# Nanobody design against a Brevibacillus DUF1292 protein

The target was a DUF1292 domain-containing protein from Brevibacillus, possibly represented here by just one domain. Its binding site combined helical stretches, a strand and nearby loops. The binder was a 115-residue nanobody (VHH), numbered sequentially rather than by an antibody scheme.

Target sequence: MKFYELHDPYYALIKAPDKNEAIKVYTEHVADDDGTLHEEIREVDRDYALVSFSKGSTEDNEKVPIKEILDDFTKDGSAVLLISRELL

Starting nanobody: QVQLQESGGGLVQPGGSLRLSCAASGSISSILFLGWYRQPPGKQREWVATILSTGRRYYADSVKGRFAISRDNAKNTVYLQMNDLKPEDTAVYYCNARRGSRHSWGQGTQVTVSS

This is the structural model for those sequences.
């Protein structure tokens, strides 16, 4: 499983097997593809993705057990791990 | 389209607690955004809390530390535990499910915090 980051039009961190699936997940849940997503998307290292997810999970000062963060990060299948607060 | 039904509202004294429930008519396990909104009397509906399918939780500043959102995918239910309730928490509370730009709303449950 790989990890992808998009910043425009809205920030998201995505877990997916490949770039095409990551774009599909993004357009289903985050924002429509205006023709730029394959140029904007960046694969990121697993360590970077895990640190980013962990920091995002505690952003609202909610205490989240480390095991819960790891379990959510390692779940099978594609997922949106983080999303811009603008989309809330 | 998932259908949502809220329950658990009522009249409570300041400082009290309530737990709201939202039962969904279908599986919620793949629904990215599940949340709660509220509409105070005479005001616009405002966002309260959201839980992502990954368990990441977001809260409005006005409720942080007092409210806790959770989801039970096996029961297709979203919860809002409301503690240390204040008169300004008085509102109709709506459950919400969102996929992209498509929202599904419940009918709402009244919460009244009265001294």
């Amino acid at each position: 499983m790989k990890f992808y980051e998009l910043h425009d039009p809205y920030y998201a961190l995505i877990k997916a097997p490949d770039k095409n699936e990551a774009i599909k997940v993004y357009t289903e849940h985050v924002a429509d593809d205006d023709g730029t997503l394959h140029e904007e998307i960046r694969e990121v290292d697993r360590d970077y993705a895990l640190v980013s997810f962990s920091k995002g999970s505690t952003e609202d000062n909610e205490k989240v057990p480390i095991k819960e963060i790891l379990d959510d990060f390692t779940k099978d299948g594609s997922a949106v791990l983080l999303i811009s607060r603008e989309l809330l | 389209q998932v259908q949502l039904q809220e329950s658990g509202g009522g009249l409570v004294q300041p400082g009290g607690s309530l737990r709201l429930s939202c039962a969904a008519s279908g599986s919620i396990s793949s629904i990215l955004f599940l949340g709660w909104y509220r509409q105070p009397p005479g005001k616009q509906r405002e966002w309260v809390a959201t839980i992502l399918s990954t368990g990441r939780r977001y809260y409005a500043d006005s409720v942080k530390g007092r409210f806790a959102i959770s989801r039970d995918n096996a029961k297709n239910t979203v919860y809002l535990q409301m503690n240390d309730l204040k008169p300004e928490d008085t509102a109709v509370y709506y459950c919400n499910a969102r996929r992209g730009s498509r929202h599904s709303w419940g009918q709402g449950t009244q919460v009244t915090v009265s001294s």

All structures and binding effects described here were computed, and none were measured. Each candidate carried substitutions in the nanobody and was compared with its parent, the best design up to that point.

Candidate 1. The modeled complex suggested that Thr54 to Val, in CDR2, tightened binding. Threonine had rested against the target's Leu81. Valine kept that contact, added target Phe53 and made a backbone hydrogen bond to target Lys75, while binder Arg56 gained a salt bridge to target Asp60. Replacing a hydroxyl with a methyl probably suited these nonpolar neighbors. This became the parent.

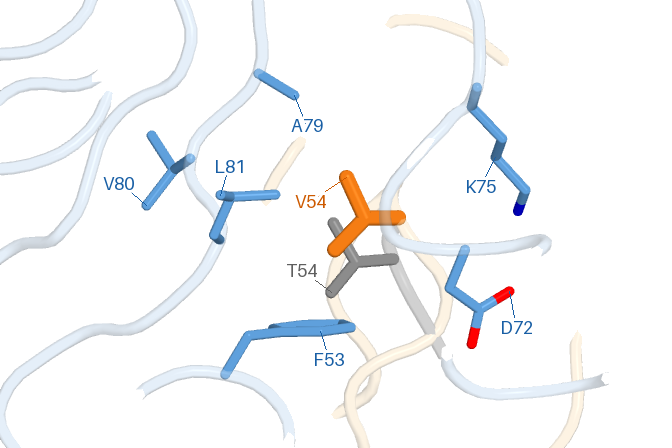
Thr54 to Val near target Phe53, Lys75 and Leu81, with the old side chain in gray, the new one in orange and target residues in blue. Only one of the repeated predictions is pictured each time, with dashes for its possible hydrogen bonds; the text counts only contacts that most of the models share.

Candidate 2. Owing to Thr50 to Asn, in CDR2, the predicted complex weakened. Both side chains touched the target's Leu88, and binder Tyr58 gained contact with target Arg85, so the contacts did not explain the decline. A polar amide may simply be a poorer neighbor for leucine.

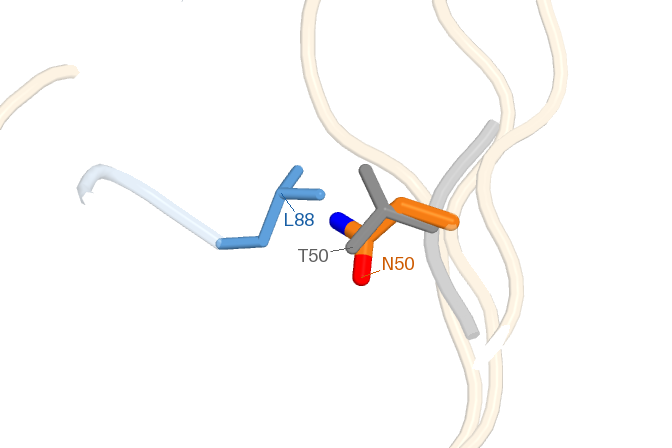
Thr50 to Asn beside target Leu88.

Candidate 3. Next to the parent, the Phe33 to Lys variant was predicted to bind far worse. This CDR1 ring had lain against the target's Ile83 and Leu88, and with lysine the nanobody could not be placed reliably. A charge on that hydrophobic patch was the likely problem.

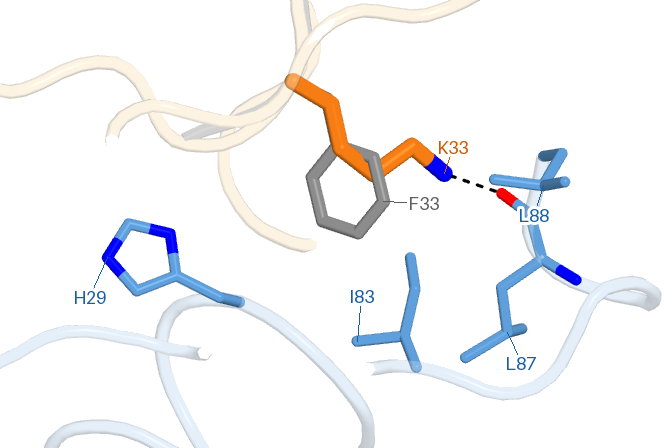
Phe33 to Lys near target Ile83, Leu87 and Leu88.

Candidate 4. With Arg56 to Tyr applied in CDR2, expected binding was reduced. Arginine had lain along the target's Gly56, Ser57 and Leu82, hydrogen-bonding to the Gly56 backbone and pairing with Asp60, despite the like charge of target Arg85 nearby. The tyrosine variant gave no dependable binding geometry, perhaps because a neutral ring could not replace the salt bridge.

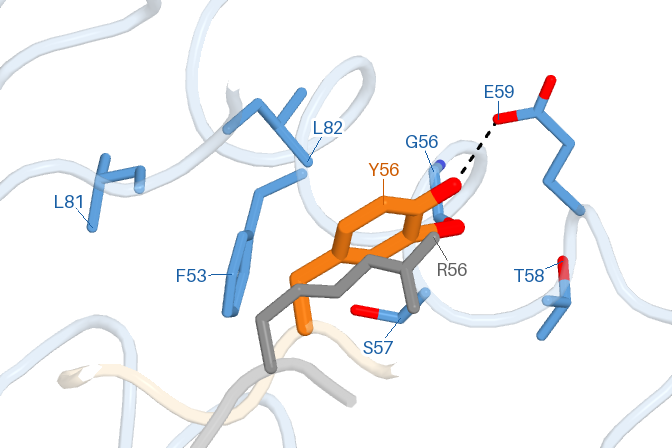
Arg56 to Tyr near target Phe53, Gly56, Ser57 and Leu82.

Candidate 5. Modeling suggested that Tyr59 to Ile, in CDR2, tightened binding. Both residues touched the target's Asp60 and used their backbone to hydrogen-bond with Asp60 and target Arg85. Neighboring binder Tyr58 gained contact with Arg85, so the benefit may have been indirect, with the branched side chain steadying this segment. Ile59 was carried forward.

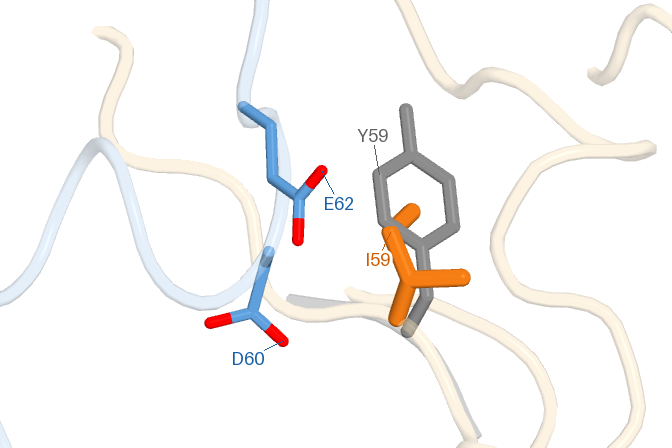
Tyr59 to Ile near target Asp60 and Glu62.

Candidate 6. After Val54 to Arg, the predicted complex held about as well as before. Arginine kept valine's contacts with the target's Phe53, Asp72, Ala79 and Leu81 and added hydrogen bonds to the backbone of target Asp72, Lys75, Asp76 and Gly77. It also approached the like charge of target Lys15, and other contacts shifted. Its hydrocarbon stem probably stood in for valine while the gains and costs of its charged tip canceled. Val54 stayed.

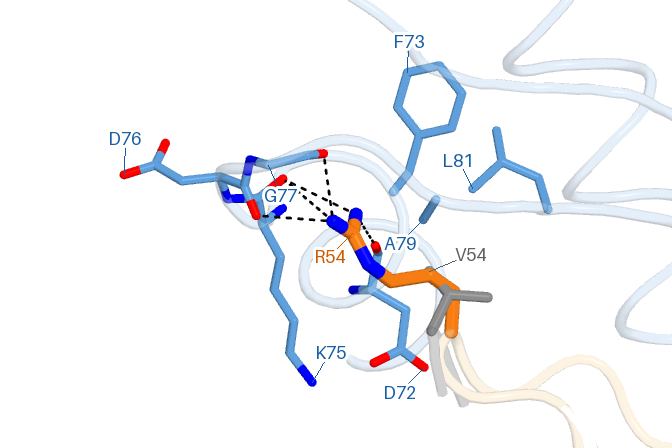
Val54 to Arg near target Asp72, Lys75, Asp76, Gly77 and Leu81.

Candidate 7. Compared with the current parent, the Phe33 to Lys variant was predicted to bind far worse, as it had earlier. Phenylalanine had covered the target's Ile83, and lysine again left the complex without a reliable arrangement. The intervening Ile59 substitution did not rescue it.

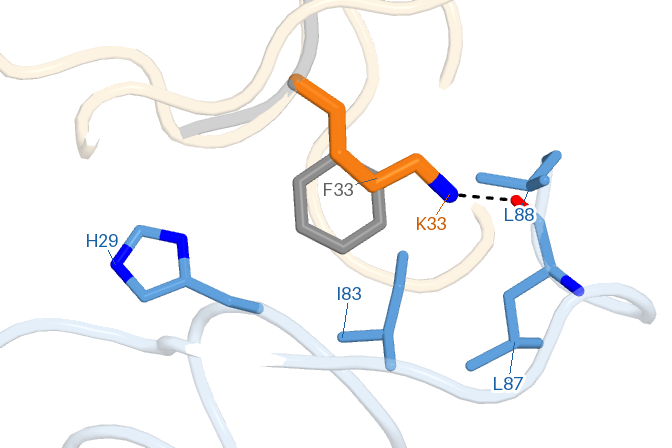
Phe33 to Lys near target His29, Ile83 and Leu88.

Candidate 8. With Leu52 to Thr applied in CDR2, predicted binding was greatly reduced. Leucine had only grazed the target's Val80, Leu81 and Ile83, and threonine made no consistent contact. The penalty exceeded what such light contacts would suggest; leucine may have filled space beside this hydrophobic strand or supported its own loop.

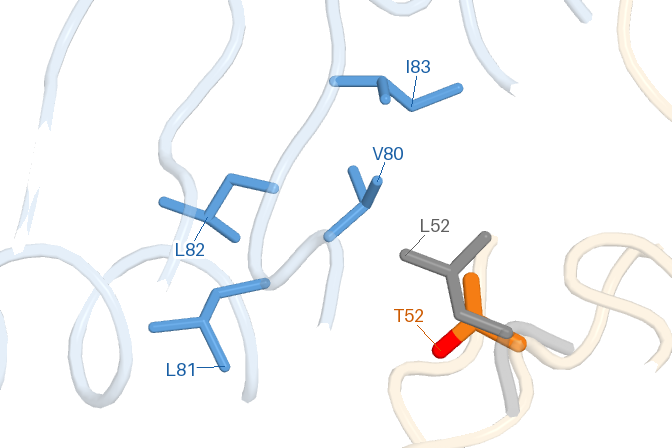
Leu52 to Thr beside target Val80, Leu81, Leu82 and Ile83.

Candidate 9. The model suggested that Phe33 to Leu left binding essentially unchanged. Leucine took over the contact with the target's Ile83, implying that hydrophobic bulk mattered more here than an aromatic ring. The parent kept Phe33.

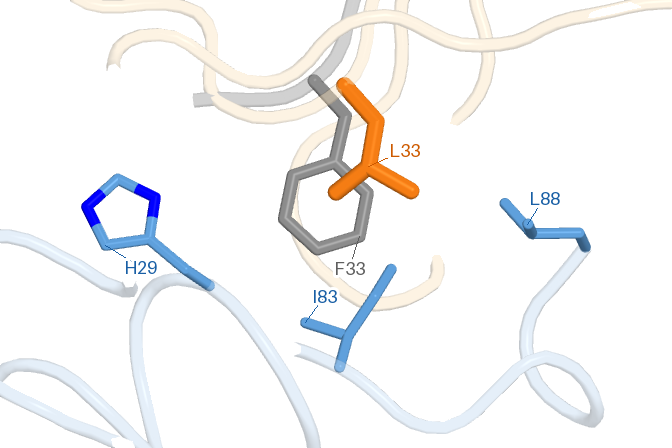
Phe33 to Leu near target His29, Ile83 and Leu88.

Candidate 10. Owing to Arg57 to Lys in CDR2 together with Gly100 to Lys in CDR3, the predicted complex strengthened. Lys57 preserved arginine's salt bridge to the target's Glu68. Gly100 had offered only a backbone-to-backbone hydrogen bond with target His29. Lys100 retained it, lay along target Thr27 through Ala31, hydrogen-bonded to the Thr27 backbone and paired with target Asp32. These additions pointed toward Lys100, but neither substitution was tested alone. Both were carried forward.

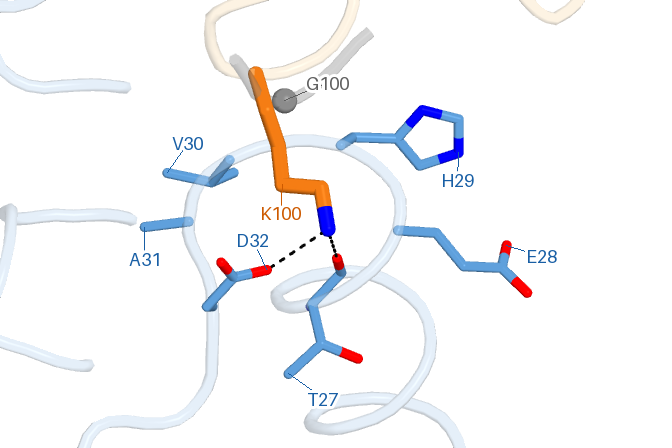
Gly100 to Lys along target Thr27 through Asp32.

Candidate 11. Next to the parent, the Leu52 to Trp variant was predicted to bind far worse. Leucine had touched the target's Ile83, whereas tryptophan yielded no trustworthy model of the complex. With both a smaller and a larger residue faring badly, the position appeared to need a close fit.

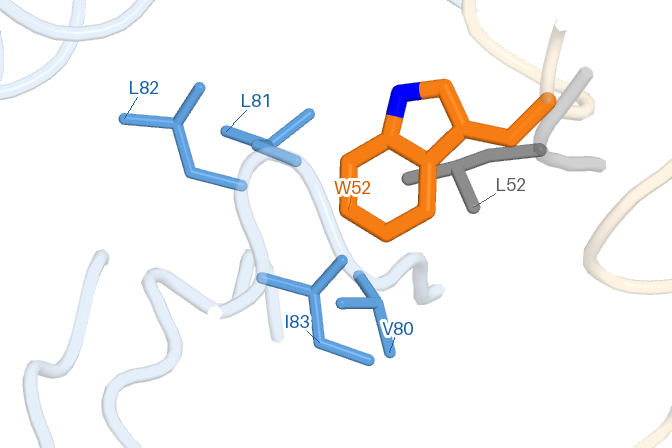
Leu52 to Trp beside target Val80, Leu81, Leu82 and Ile83.

Candidate 12. With Phe33 to Tyr and Leu52 to Tyr applied, expected binding fell sharply. Both original side chains had met the target's Ile83, and the variant could not be positioned with any certainty. Extra bulk and hydroxyl groups may have disturbed this shared nonpolar patch, though neither substitution could be singled out.

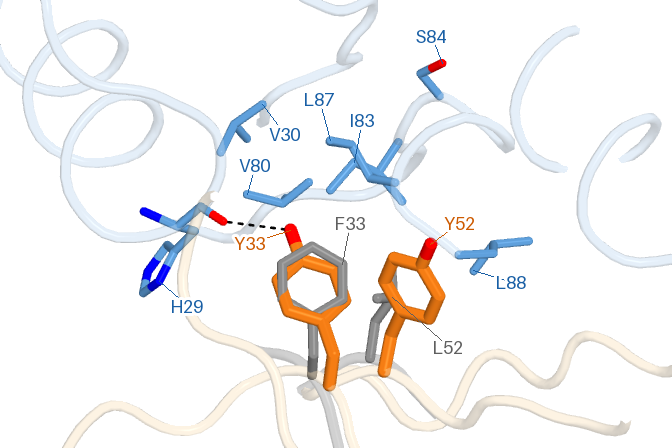
Phe33 to Tyr and Leu52 to Tyr near target His29, Val80, Ile83 and Leu88.

Candidate 13. The modeled complex suggested that Leu32 to Pro, in CDR1, tightened binding. Leucine had touched the target's His29 and Val80; proline kept only His29. Binder Leu52 switched from target Ile83 to Val80, and binder Arg99 gained a hydrogen bond to His29, while binder Val54 and Lys100 lost contact with target Ala79 and Glu28, respectively. Proline may have stiffened the loop and let its neighbors settle more favorably. This became the parent.

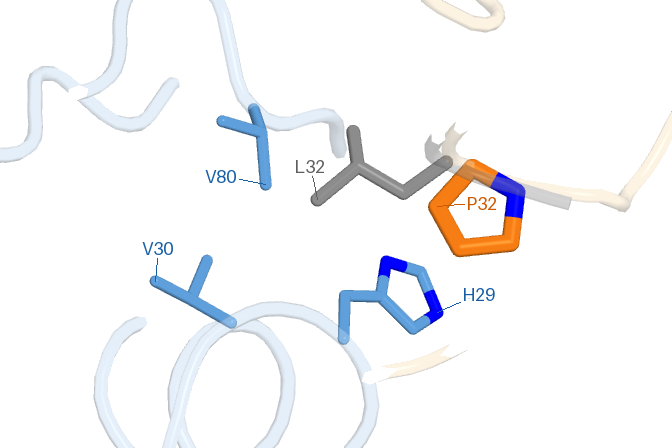
Leu32 to Pro near target His29, Val30 and Val80.

Candidate 14. After Ser53 to Asn, in CDR2, the computed complex stayed about as strong. Serine had brushed the target's Lys75 and Ala79, and asparagine brushed only Lys75. Added contacts from binder Val54 and Lys100 brought no clear benefit. The position seemed peripheral, and Ser53 remained.

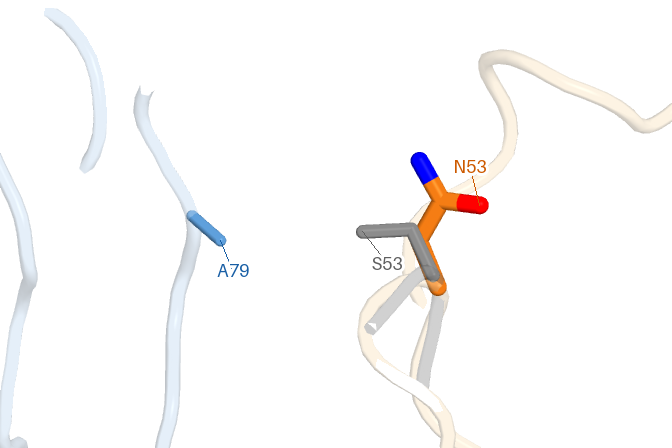
Ser53 to Asn near target Ala79.

Candidate 15. Against the parent, the variant combining Gly55 to Gln and Arg56 to His was predicted to bind far worse. Gln55 made fuller contact with the target's Asp72 than glycine had. His56 kept arginine's contacts with target Phe53, Gly56, Ser57 and Leu82 and added a hydrogen bond to the target's Leu81 backbone, but lost the salt bridge to target Asp60. That loss was a plausible cause, although removing glycine could also have strained CDR2.

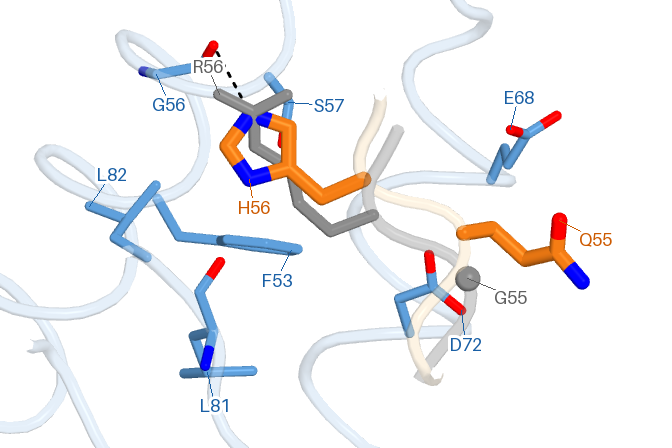
Gly55 to Gln and Arg56 to His near target Phe53, Gly56, Ser57, Asp72 and Leu82.

Candidate 16. With Arg56 to Trp applied, predicted binding was greatly reduced. Tryptophan covered the same target residues but lost both the hydrogen bond to the target's Gly56 backbone and the salt bridge to its Asp60. Binder Ile59 also lost its backbone bond to Asp60, and a new pairing of binder Lys64 with Asp60 did not compensate. Covering this surface was apparently insufficient without arginine's charged tip.

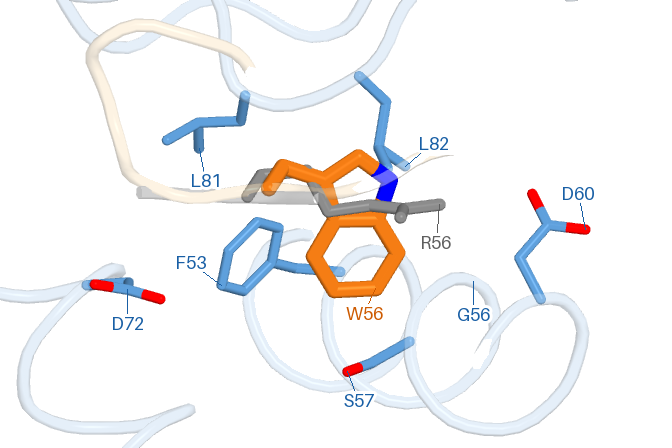
Arg56 to Trp near target Phe53, Gly56, Ser57, Asp60 and Leu82.

Candidate 17. Modeling suggested that Ile59 to Lys, together with Arg98 to Ser in CDR3, loosened binding substantially. Lys59 kept the backbone hydrogen bond to the target's Arg85 but not the one to its Asp60. Ser98 had no lasting target contact, whereas arginine had hydrogen-bonded to the target's Leu87 backbone. Binder Lys57 also lost its salt bridge to target Glu68. These losses probably outweighed gains elsewhere, but the two substitutions could not be separated.

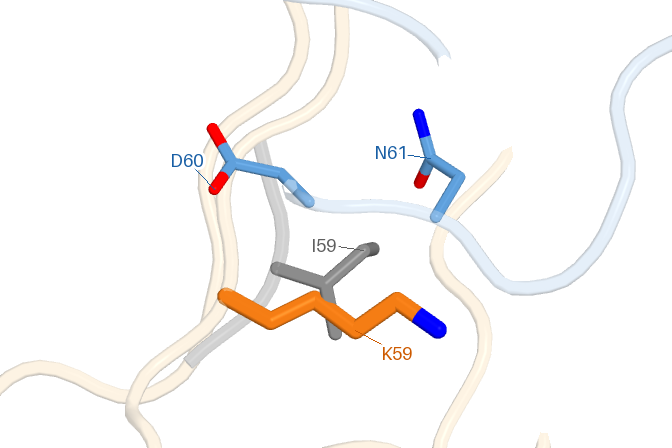
Ile59 to Lys near target Asp60 and Asn61.

Candidate 18. Following Thr50 to Leu, the predicted complex remained about as strong. Leucine touched the target's Leu88 as threonine had. Binder Tyr58 lost contact with target Arg85, while binder Lys64 moved away from that like charge. Extra hydrophobic bulk seemed tolerated but unrewarded, and Thr50 stayed.

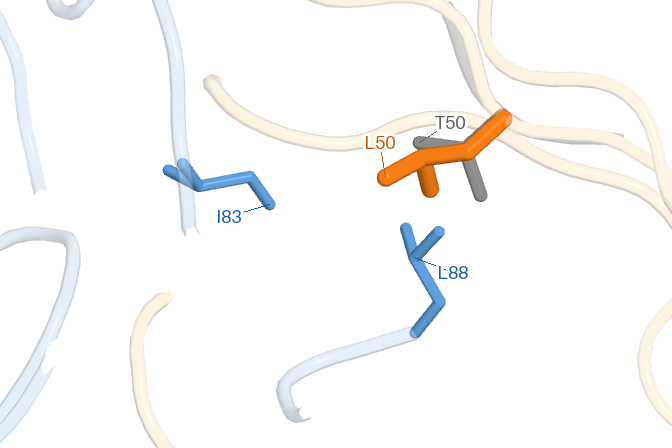
Thr50 to Leu near target Ile83 and Leu88.

The best design overall was candidate 13, carrying Pro32, Val54, Lys57, Ile59 and Lys100. It was predicted to bind far better than the starting nanobody, with a confidently modeled interface.

Final nanobody: QVQLQESGGGLVQPGGSLRLSCAASGSISSIPFLGWYRQPPGKQREWVATILSVGRKYIADSVKGRFAISRDNAKNTVYLQMNDLKPEDTAVYYCNARRKSRHSWGQGTQVTVSS

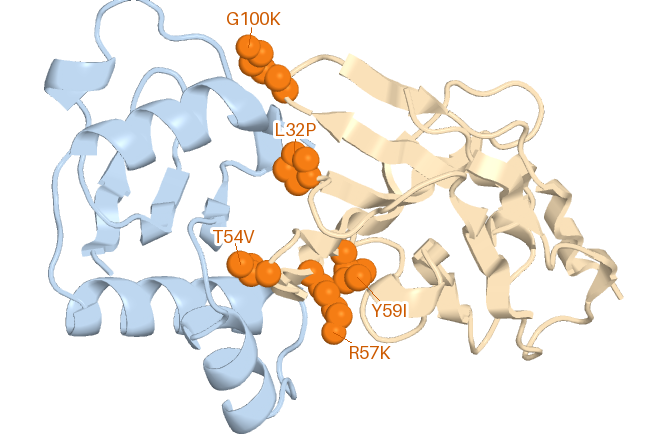
The whole final complex, with the target in pale blue, the binder in pale orange and side chains that differ from the start as orange spheres.

Overall, the predictions favored a well-fitted hydrophobic center against the target's Val80, Leu81, Ile83 and Leu88. On the binder, that meant Phe or Leu at 33, Leu at 52, Thr or Leu at 50, and Val at 54, where Arg did equally well. Unvaried binder Trp47 and Tyr58 also covered target Arg85 and Leu88. Pro at 32 and Ile at 59 were preferred, possibly for their effects on neighboring residues.

Around that center, the predictions favored basic binder residues facing the target's acids: above all Arg56 with Asp60, along with Lys57 with Glu68 and Lys100 with Asp32. Binder Arg98 and Arg99 added hydrogen bonds to target Leu87 and His29. The substitutions to avoid, by these predictions, were Lys at 33, Asn at 50, Thr or Trp at 52 and aromatic rings at 56, as well as the pairs Tyr33 with Tyr52, Gln55 with His56, and Lys59 with Ser98.